The target was a nucleotide pyrophosphohydrolase from Treponema.

Target sequence: MKINELLQNLQLNWQEELQKDEWFFAKERDKINSSFTVEESFNAIMKVVFFIQSEANAYLCTELVDILYLLIRKSDTTEIPKDFVTNLQVLKKRLAKDMYSLNILKEIESYYRI

Starting antibody Fv, numbered sequentially along each chain: VH: QVQLQESGPGLVKPSETLSLTCTVSGFSVSDANLHWVRQAPGKGLEWLGVILLRGYKSYNTPFTSRLTISVDTSKNQFSLKLSSVTAADTAVYYCARTHSSGSVHWGQGTLVTVSS VL: EIVLTQSPDFQSVTPKEKVTITCRASQSVSSKLHWYQQKPDQSPKLLIKHASTLESGIPSRFSGSGSGTDFTLTINSLEAEDAATYYCQQAYIPPRTFGQGTKLEIK

Co-folded model of the target and the binder:
């Protein structure tokens, strides 16, 4: 599944790749825009949510929140994935010191009208 | 119009902390990758470090213990602090902004002299 | 860290001539090499990005080539305003490093 390969590559390589290319994450987002279908984007949402909850590095979590919002918008629907609302409160606690990510979570709430 | 302007004291005593501010216009510091570069008199360019738009910081190896780069989004500024300076830190200091197109915009530079 | 060695260090040139400056990297930097021009008392100015892409607003007499370890900046038909110091910079392997510079003067 494309999202699992992306997340695995990030987990292993993101620091080295970012040091080689300051635009590494912008390019990863561009790849999602060009290659993920609407259905693939919807199905990836909860996988990214769970990945953020388990990720220890605060910076990678910030970048994953950008990817999360991109996938939500690319899914081209306001249908909320199963268990998303329950896990949103967990994300807010996890990201409590990350104002950028908290603002993105507010944008996601607005998008889903919750 | 993208513009960057360095400011700070031109003279710093040895062992003290060199502190510079880059004030920017035409873009937000929260949307840009921001660099510091210096040039000792008569010498070449030396990259000091970067702060990326999501807060990732990377410093040149000789400076990792002495250098701090930070951002103040409310003032649209970013800053450099270099602790424990010596005469070897005398240089023109530049701030710079990189764009995803590969374009780079530089400040005009400010000379900092480290002297008793 | 990656050392960039420019050649020559200094060149005195006549207007209208072709000028070639080289930059050799101590190990491959792929195409992540950039060229800057710096005039006295001025900040550096980007000329060429990613080895060969001309920056917007730079005259077409400037061109860049190469990949890996060997790179070239070419000025076709030098003009008097091109008197400056030229630097290569790699942005592939941290820390980002600059070459030592090549100073061009007008005869």
């Amino acid at each position: 599944m494309k999202i699992n390969e992306l997340l695995q590559n990030l987990q292993l390589n993101w620091q080295e790749e970012l040091q080689k290319d300051e635009w590494f994450f912008a390019k990863e987002r561009d790849k999602i825009n060009s290659s993920f279908t609407v259905e693939e984007s919807f199905n990836a949402i909860m996988k990214v949510v769970f990945f953020i909850q388990s990720e220890a590095n605060a910076y990678l979590c910030t970048e994953l929140v950008d990817i999360l919002y991109l996938l939500i918008r690319k899914s081209d629907t306001t249908e909320i994935p199963k268990d998303f609302v329950t896990n949103l409160q967990v994300l807010k606690k996890r990201l409590a010191k990350d104002m950028y990510s908290l603002n993105i979570l507010k944008e996601i709430e607005s998008y889903y009208r919750i | 119009q993208v513009q960057l302007q360095e400011s700070g004291p031109g003279l710093v005593k040895p062992s003290e902390t060199l502190s510079l501010t880059c004030t920017v216009s035409g873009f937000s510091v929260s949307d840009a990758n921001l660099h510091w570069v210096r040039q000792a008199p008569g010498k070449g360019l030396e990259w000091l470090g970067v702060i990326l738009l999501r807060g990732y910081k990377s410093y040149n190896t000789p400076f990792t213990s002495r250098l701090t780069i930070s951002v103040d989004t409310s003032k649209n500024q970013f800053s450099l602090k270099l602790s424990s300076v010596t005469a070897a830190d005398t240089a023109v200091y530049y701030c710079a902004r990189t764009h995803s197109s590969g374009s780079v915009h530089w400040g005009q530079g400010t000379l900092v002299t480290v002297s008793s | 860290e990656i050392v960039l060695t420019q050649s020559p260090d200094f060149q005195s040139v006549t207007p209208k001539e072709k000028v070639t400056i080289t930059c050799r990297a101590s190990q491959s930097v792929s195409s992540k090499l950039h060229w800057y021009q710096q005039k006295p008392d001025q900040s550096p100015k980007l000329l060429i990005k990613h080895a060969s892409t001309l920056e917007s607003g730079i005259p077409s007499r400037f061109s860049g080539s190469g990949s890996g370890t060997d790179f070239t900046l070419t000025i076709n038909s030098l003009e008097a305003e091109d008197a400056a110091t030229y630097y290569c910079q790699q942005a592939y392997i941290p820390p980002r490093t600059f070459g030592q510079g090549t100073k061009l003067e007008i005869k």

All structures and binding effects described here came from computational prediction, not from experiments at the bench.

## Round 1: light-chain A91S

With light-chain A91S, the variant underperformed the starting design in silico. A91 had only grazed target K20, and the serine variant could not be placed reliably on the target. A polar hydroxyl may have suited this CDR-L3 site less well than alanine's plain methyl group. The starting sequence remained the working design.

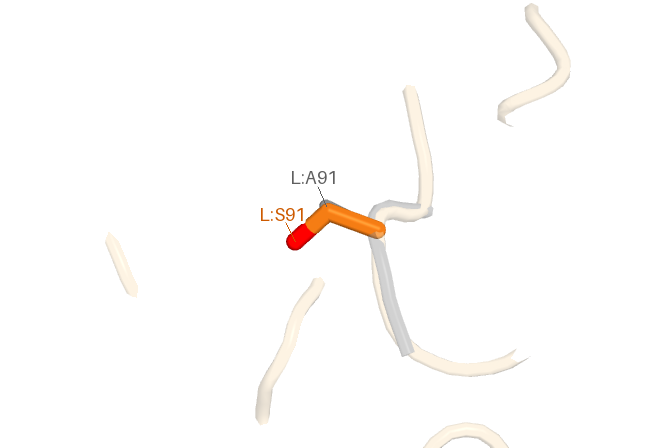
Light-chain A91S is shown with the old side chain in gray and the new one in orange, with no target residue (blue in other close-ups) near enough to draw. Throughout, dashed lines are the polar contacts of just the one model drawn; some don't hold up in repeat predictions, and the text doesn't count them.

## Round 2: heavy-chain S100E and light-chain Y92N

Together, heavy-chain S100E and light-chain Y92N outperformed the working design in silico, and both were kept. In CDR-H3, glutamate rested against target W23 as serine had, though it brought a negative charge near target D30. In CDR-L3, tyrosine had brushed target Q19 and K20, whereas asparagine brushed only K20. The longer glutamate may have covered the tryptophan better, but neither substitution could be credited separately.

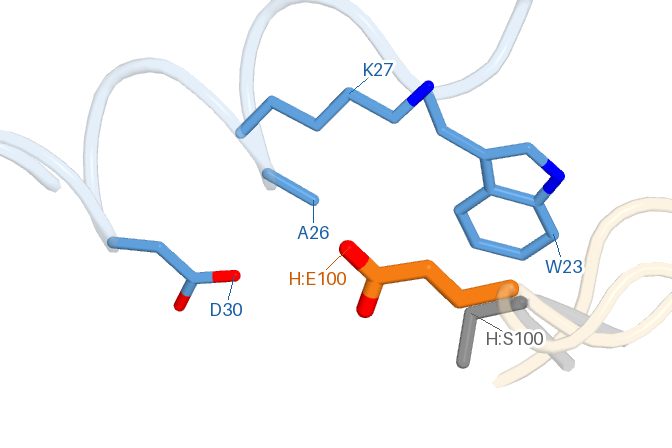
Heavy-chain S100E appears with target W23, A26, K27 and D30.

## Round 3: light-chain I93K

Light-chain I93K roughly matched the working design in silico and was not retained. Isoleucine had made no consistent contact with the target, and lysine only just reached target Q19. Elsewhere, heavy-chain L53 settled against target W23 and heavy-chain R54 against target D66, without a clear predicted benefit.

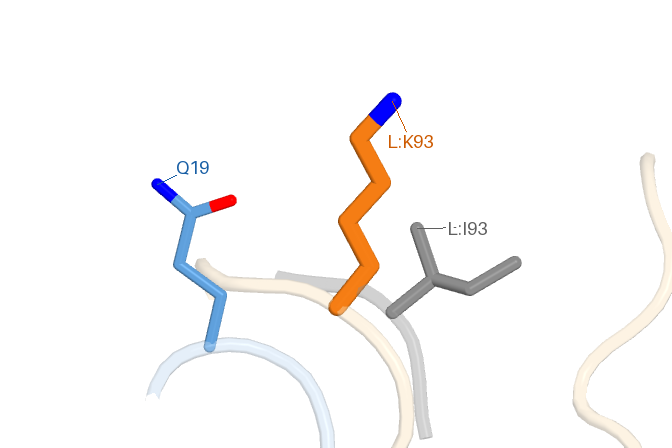
Light-chain I93K is drawn beside target Q19.

## Round 4: heavy-chain N33D

The heavy-chain N33D variant underperformed the working design by a wide margin in silico. In CDR-H1, N33 had hydrogen-bonded to target E22 and nestled against both E22 and W23. Aspartate gave no dependable model of the complex. It has nearly the same shape as asparagine but trades a hydrogen-bond donor for a negative charge, which probably repelled E22.

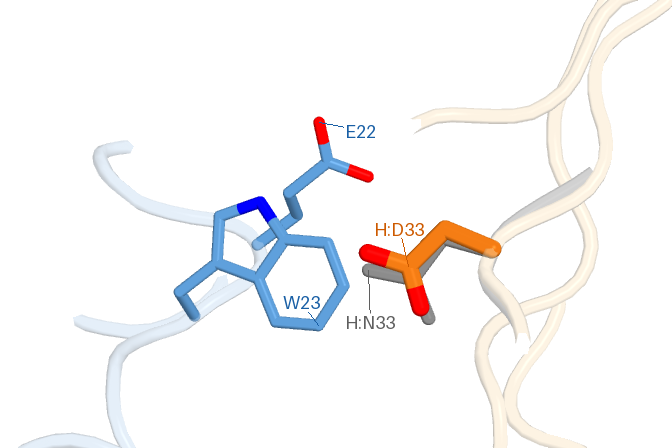
Heavy-chain N33D, overlaid on the earlier design's pose, is shown with target E22 and W23.

## Round 5: heavy-chain Y56R and light-chain P94S

Combining heavy-chain Y56R with light-chain P94S gave a variant that greatly underperformed in silico. The CDR-H2 tyrosine had lain against target W14, L18 and Y59, and the proline against target Q19. No trustworthy binding arrangement emerged for the variant. A charged arginine would plausibly suit that hydrophobic, helical patch poorly, although the serine could have shared the blame.

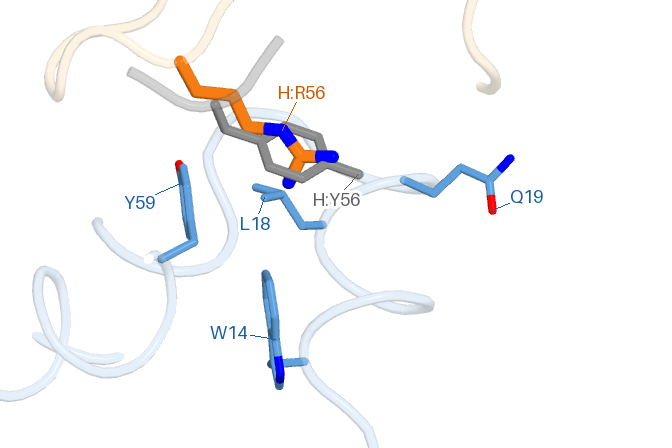
Heavy-chain Y56R is pictured with target W14, L18, Q19 and Y59.

## Round 6: heavy-chain H99E

Heavy-chain H99E outperformed the working design in silico and was carried forward. Histidine and glutamate each made only glancing contact with target W23, so the contacts did not explain the gain. An effect on the shape or charge of CDR-H3 was one possibility.

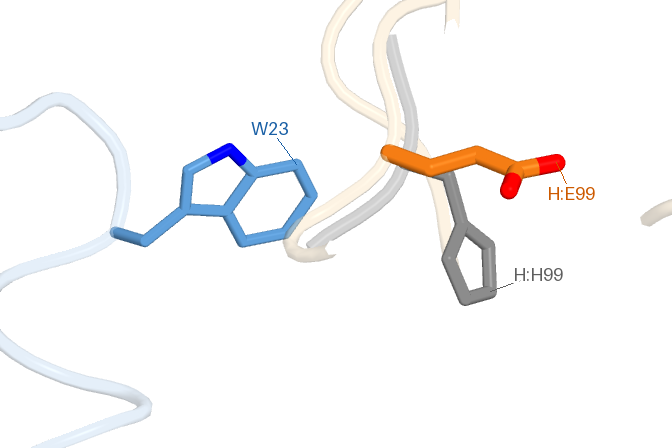
Heavy-chain H99E is shown near target W23.

## Round 7: heavy-chain N33R

With heavy-chain N33R, the antibody severely underperformed the working design in silico. Whereas asparagine had fitted against target E22 and W23 and hydrogen-bonded to E22, the arginine variant could not be positioned with confidence. A positive charge might have been expected to complement E22, but the long side chain probably lacked room.

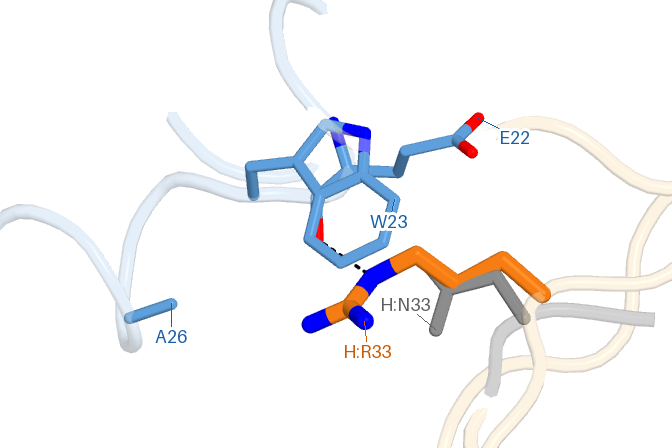
Heavy-chain N33R appears alongside target E22, W23 and A26.

## Round 8: heavy-chain H35N

The substitution heavy-chain H35N underperformed in silico and was dropped. In the working design, H35 had formed a hydrogen bond with target E22, while asparagine kept no stable contact with the target. Asparagine can also donate hydrogen bonds, but its shorter reach may have left it too far from the carboxylate.

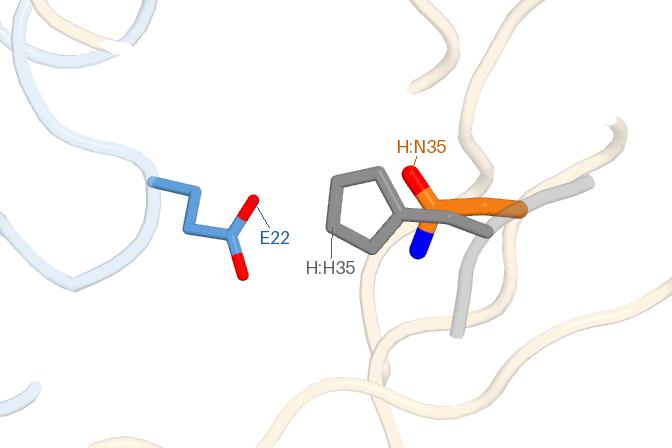
Heavy-chain H35N is drawn with target E22.

## Round 9: heavy-chain Y56F and E100T

Heavy-chain Y56F and E100T jointly underperformed the working design in silico. Phenylalanine preserved the tyrosine's contacts with target W14, L18 and Y59 and also met Q19. Heavy-chain E100 by now lay against target K27 as well as W23, but threonine reached only W23. Light-chain K32 also lost its hydrogen bond to the backbone of target K20.

Removing the glutamate may have cost more near the positive K27 than it saved near the negative D30. However, the loss of the tyrosine hydroxyl could not be ruled out as a cause.

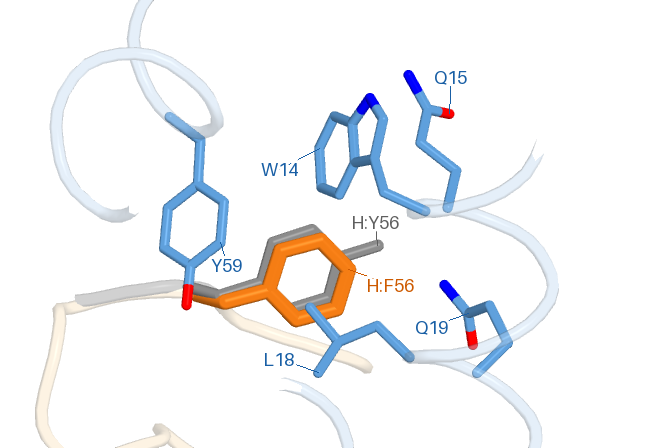
Heavy-chain Y56F is shown among target W14, Q15, L18, Q19 and Y59.

## Round 10: heavy-chain N33V

Heavy-chain N33V underperformed the working design in silico, though less severely than aspartate or arginine had. Valine still sat against target E22 and W23, but its side chain could not hydrogen-bond. The bonds from heavy-chain H35 and T98 to E22 disappeared too. Taken together, these replacements suggested that the site needed a compact, neutral hydrogen-bond donor.

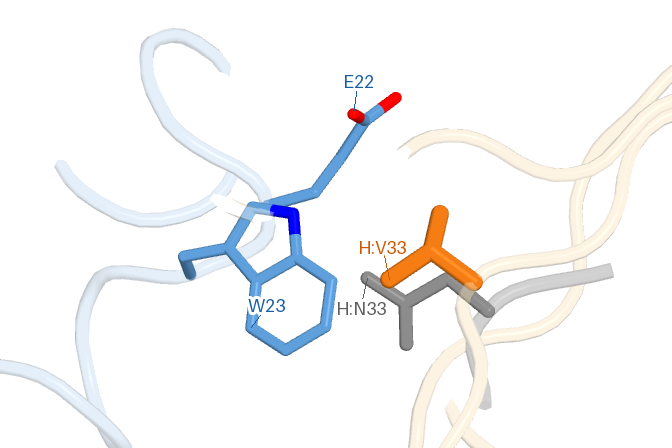
Heavy-chain N33V is pictured beside target E22 and W23.

## Round 11: light-chain N92E

The light-chain N92E variant was about level with the working design in silico, so N92 stayed. Asparagine had skimmed target Q19 and K20, and glutamate skimmed only K20, forming no salt bridge despite the opposite charges. The hydrogen bond from light-chain K32 to the target K20 backbone was lost at no evident cost.

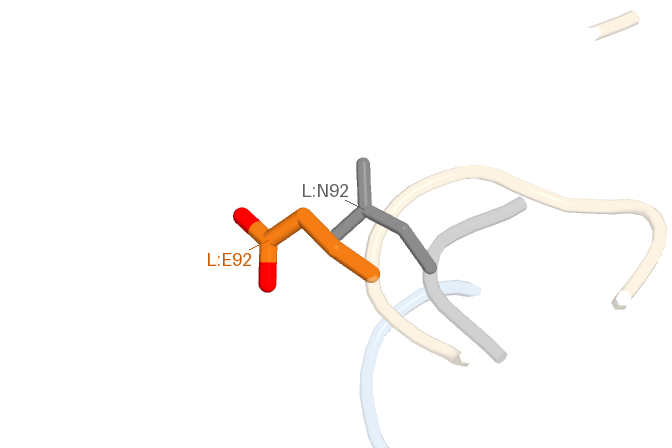
Light-chain N92E is shown without target residues, none being close enough to draw.

## Round 12: light-chain P94L

Light-chain P94L outperformed the working design in silico and became part of it. Leucine kept the proline's contact with target Q19 and added a hydrogen bond between its own backbone and that of Q19. Proline lacks a backbone NH and restricts loop shape, so replacing it may have let CDR-L3 fit more closely.

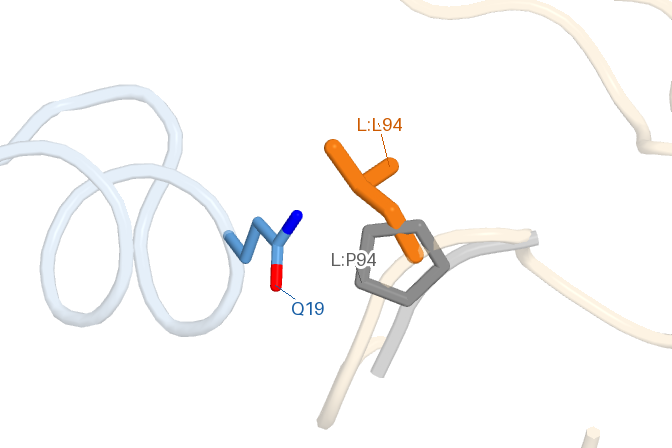
Light-chain P94L appears next to target Q19.

## Round 13: light-chain I93K

Tried on the updated working design, light-chain I93K outperformed it in silico and was kept. Lysine, like isoleucine, made only marginal contact with target Q19. Nearby, light-chain K32 came to rest against target K20, and light-chain R96 gained a hydrogen bond to the Q19 backbone while light-chain L94 lost its own.

The benefit therefore seemed indirect. The same substitution had made little difference before heavy-chain H99E and light-chain P94L were present, suggesting that its value depended on the surrounding sequence.

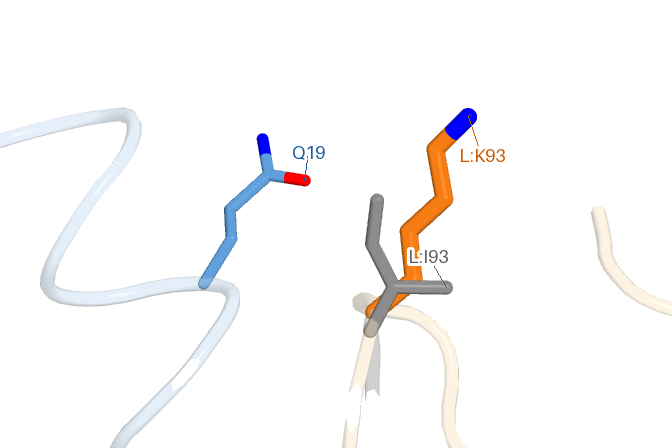
Light-chain I93K is shown with target Q19.

## Round 14: light-chain R96P

With light-chain R96P, the variant underperformed in silico. Arginine had formed a salt bridge with target E22 and a hydrogen bond to the target Q19 backbone, whereas proline made no lasting contact. Light-chain K32 also stopped packing against target K20. Light-chain L94 regained its backbone bond to Q19, which apparently did not make up for these losses.

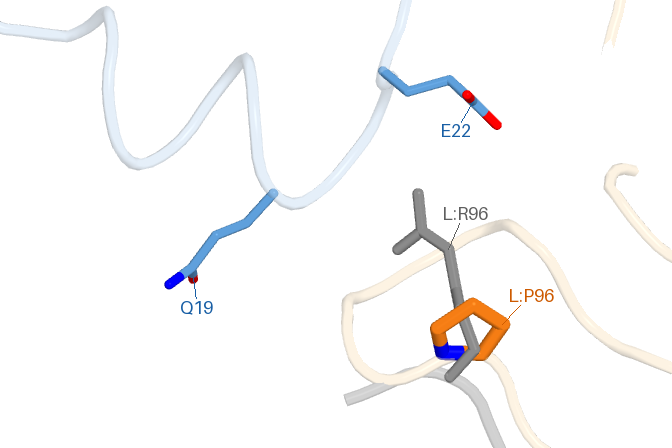
Light-chain R96P is drawn with target Q19 and E22.

## Round 15: heavy-chain T98F and light-chain L94P

The pairing of heavy-chain T98F and light-chain L94P heavily underperformed the working design in silico. Threonine had hydrogen-bonded to target E22, but phenylalanine found no consistent partner. The antibody shifted on the target, and the restored proline met target W23, whereas leucine had met Q19. Heavy-chain L53 lost contact with W23, and heavy-chain E100 moved away from target K27 and D30.

Since earlier working designs had tolerated the proline, the bulky phenylalanine was the likelier cause of the shift, though it was not tested alone.

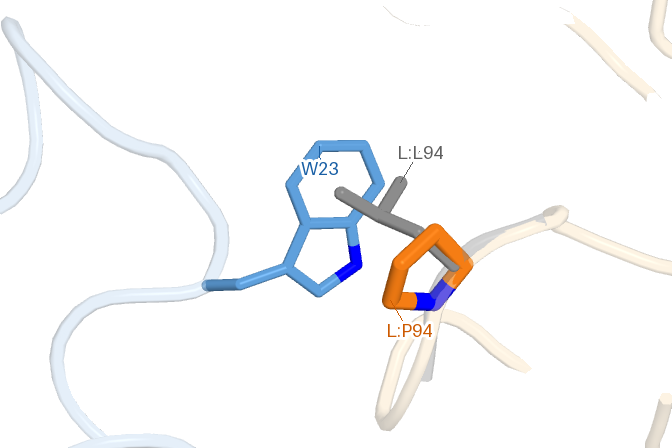
Light-chain L94P is shown with target W23, with the old binder overlaid on the new pose.

## The resulting design

The best design came from round 13 and far outperformed the start in silico. It carried heavy-chain H99E and S100E, together with light-chain Y92N, I93K and P94L.

Final sequence: VH: QVQLQESGPGLVKPSETLSLTCTVSGFSVSDANLHWVRQAPGKGLEWLGVILLRGYKSYNTPFTSRLTISVDTSKNQFSLKLSSVTAADTAVYYCARTEESGSVHWGQGTLVTVSS VL: EIVLTQSPDFQSVTPKEKVTITCRASQSVSSKLHWYQQKPDQSPKLLIKHASTLESGIPSRFSGSGSGTDFTLTINSLEAEDAATYYCQQANKLPRTFGQGTKLEIK

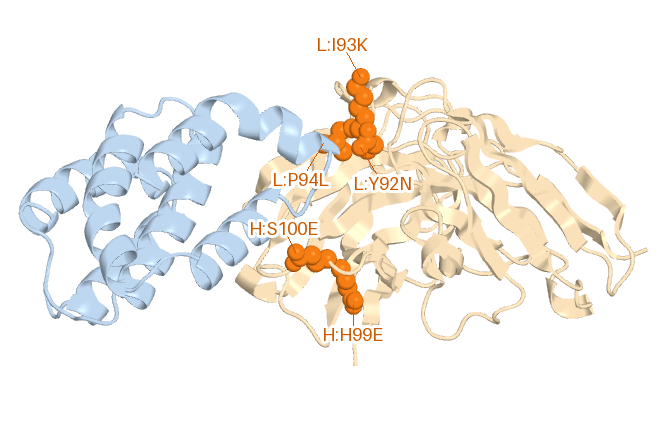
The whole final complex is shown with the target in pale blue, the binder in pale orange and the side chains that differ from the start as orange spheres.

## What the predictions favored

Above all, the predictions favored a close-fitting polar network around target E22: hydrogen bonds from heavy-chain N33, H35 and T98, and a salt bridge from light-chain R96. Around it, the aromatic heavy-chain Y56 covered target W14, L18 and Y59. Heavy-chain L52 and L53 supplied nonpolar contact with target L18 and W23, respectively, and heavy-chain R54 paired with target D66 and hydrogen-bonded to target Y100. Those leucines and R54 were never varied, so their importance was inferred from structure alone.

The favored design also had glutamate at heavy-chain 100, reaching target W23 and K27, and leucine at light-chain 94, against target Q19. Heavy-chain E99 and, in this background, light-chain K93 helped despite little direct contact.

The predictions disfavored acidic, oversized or nonpolar residues at heavy-chain 33, the removal of any hydrogen-bond or salt-bridge partner of target E22, and serine at light-chain 91. With less certainty, they also argued against a charge at heavy-chain 56 and bulk at heavy-chain 98.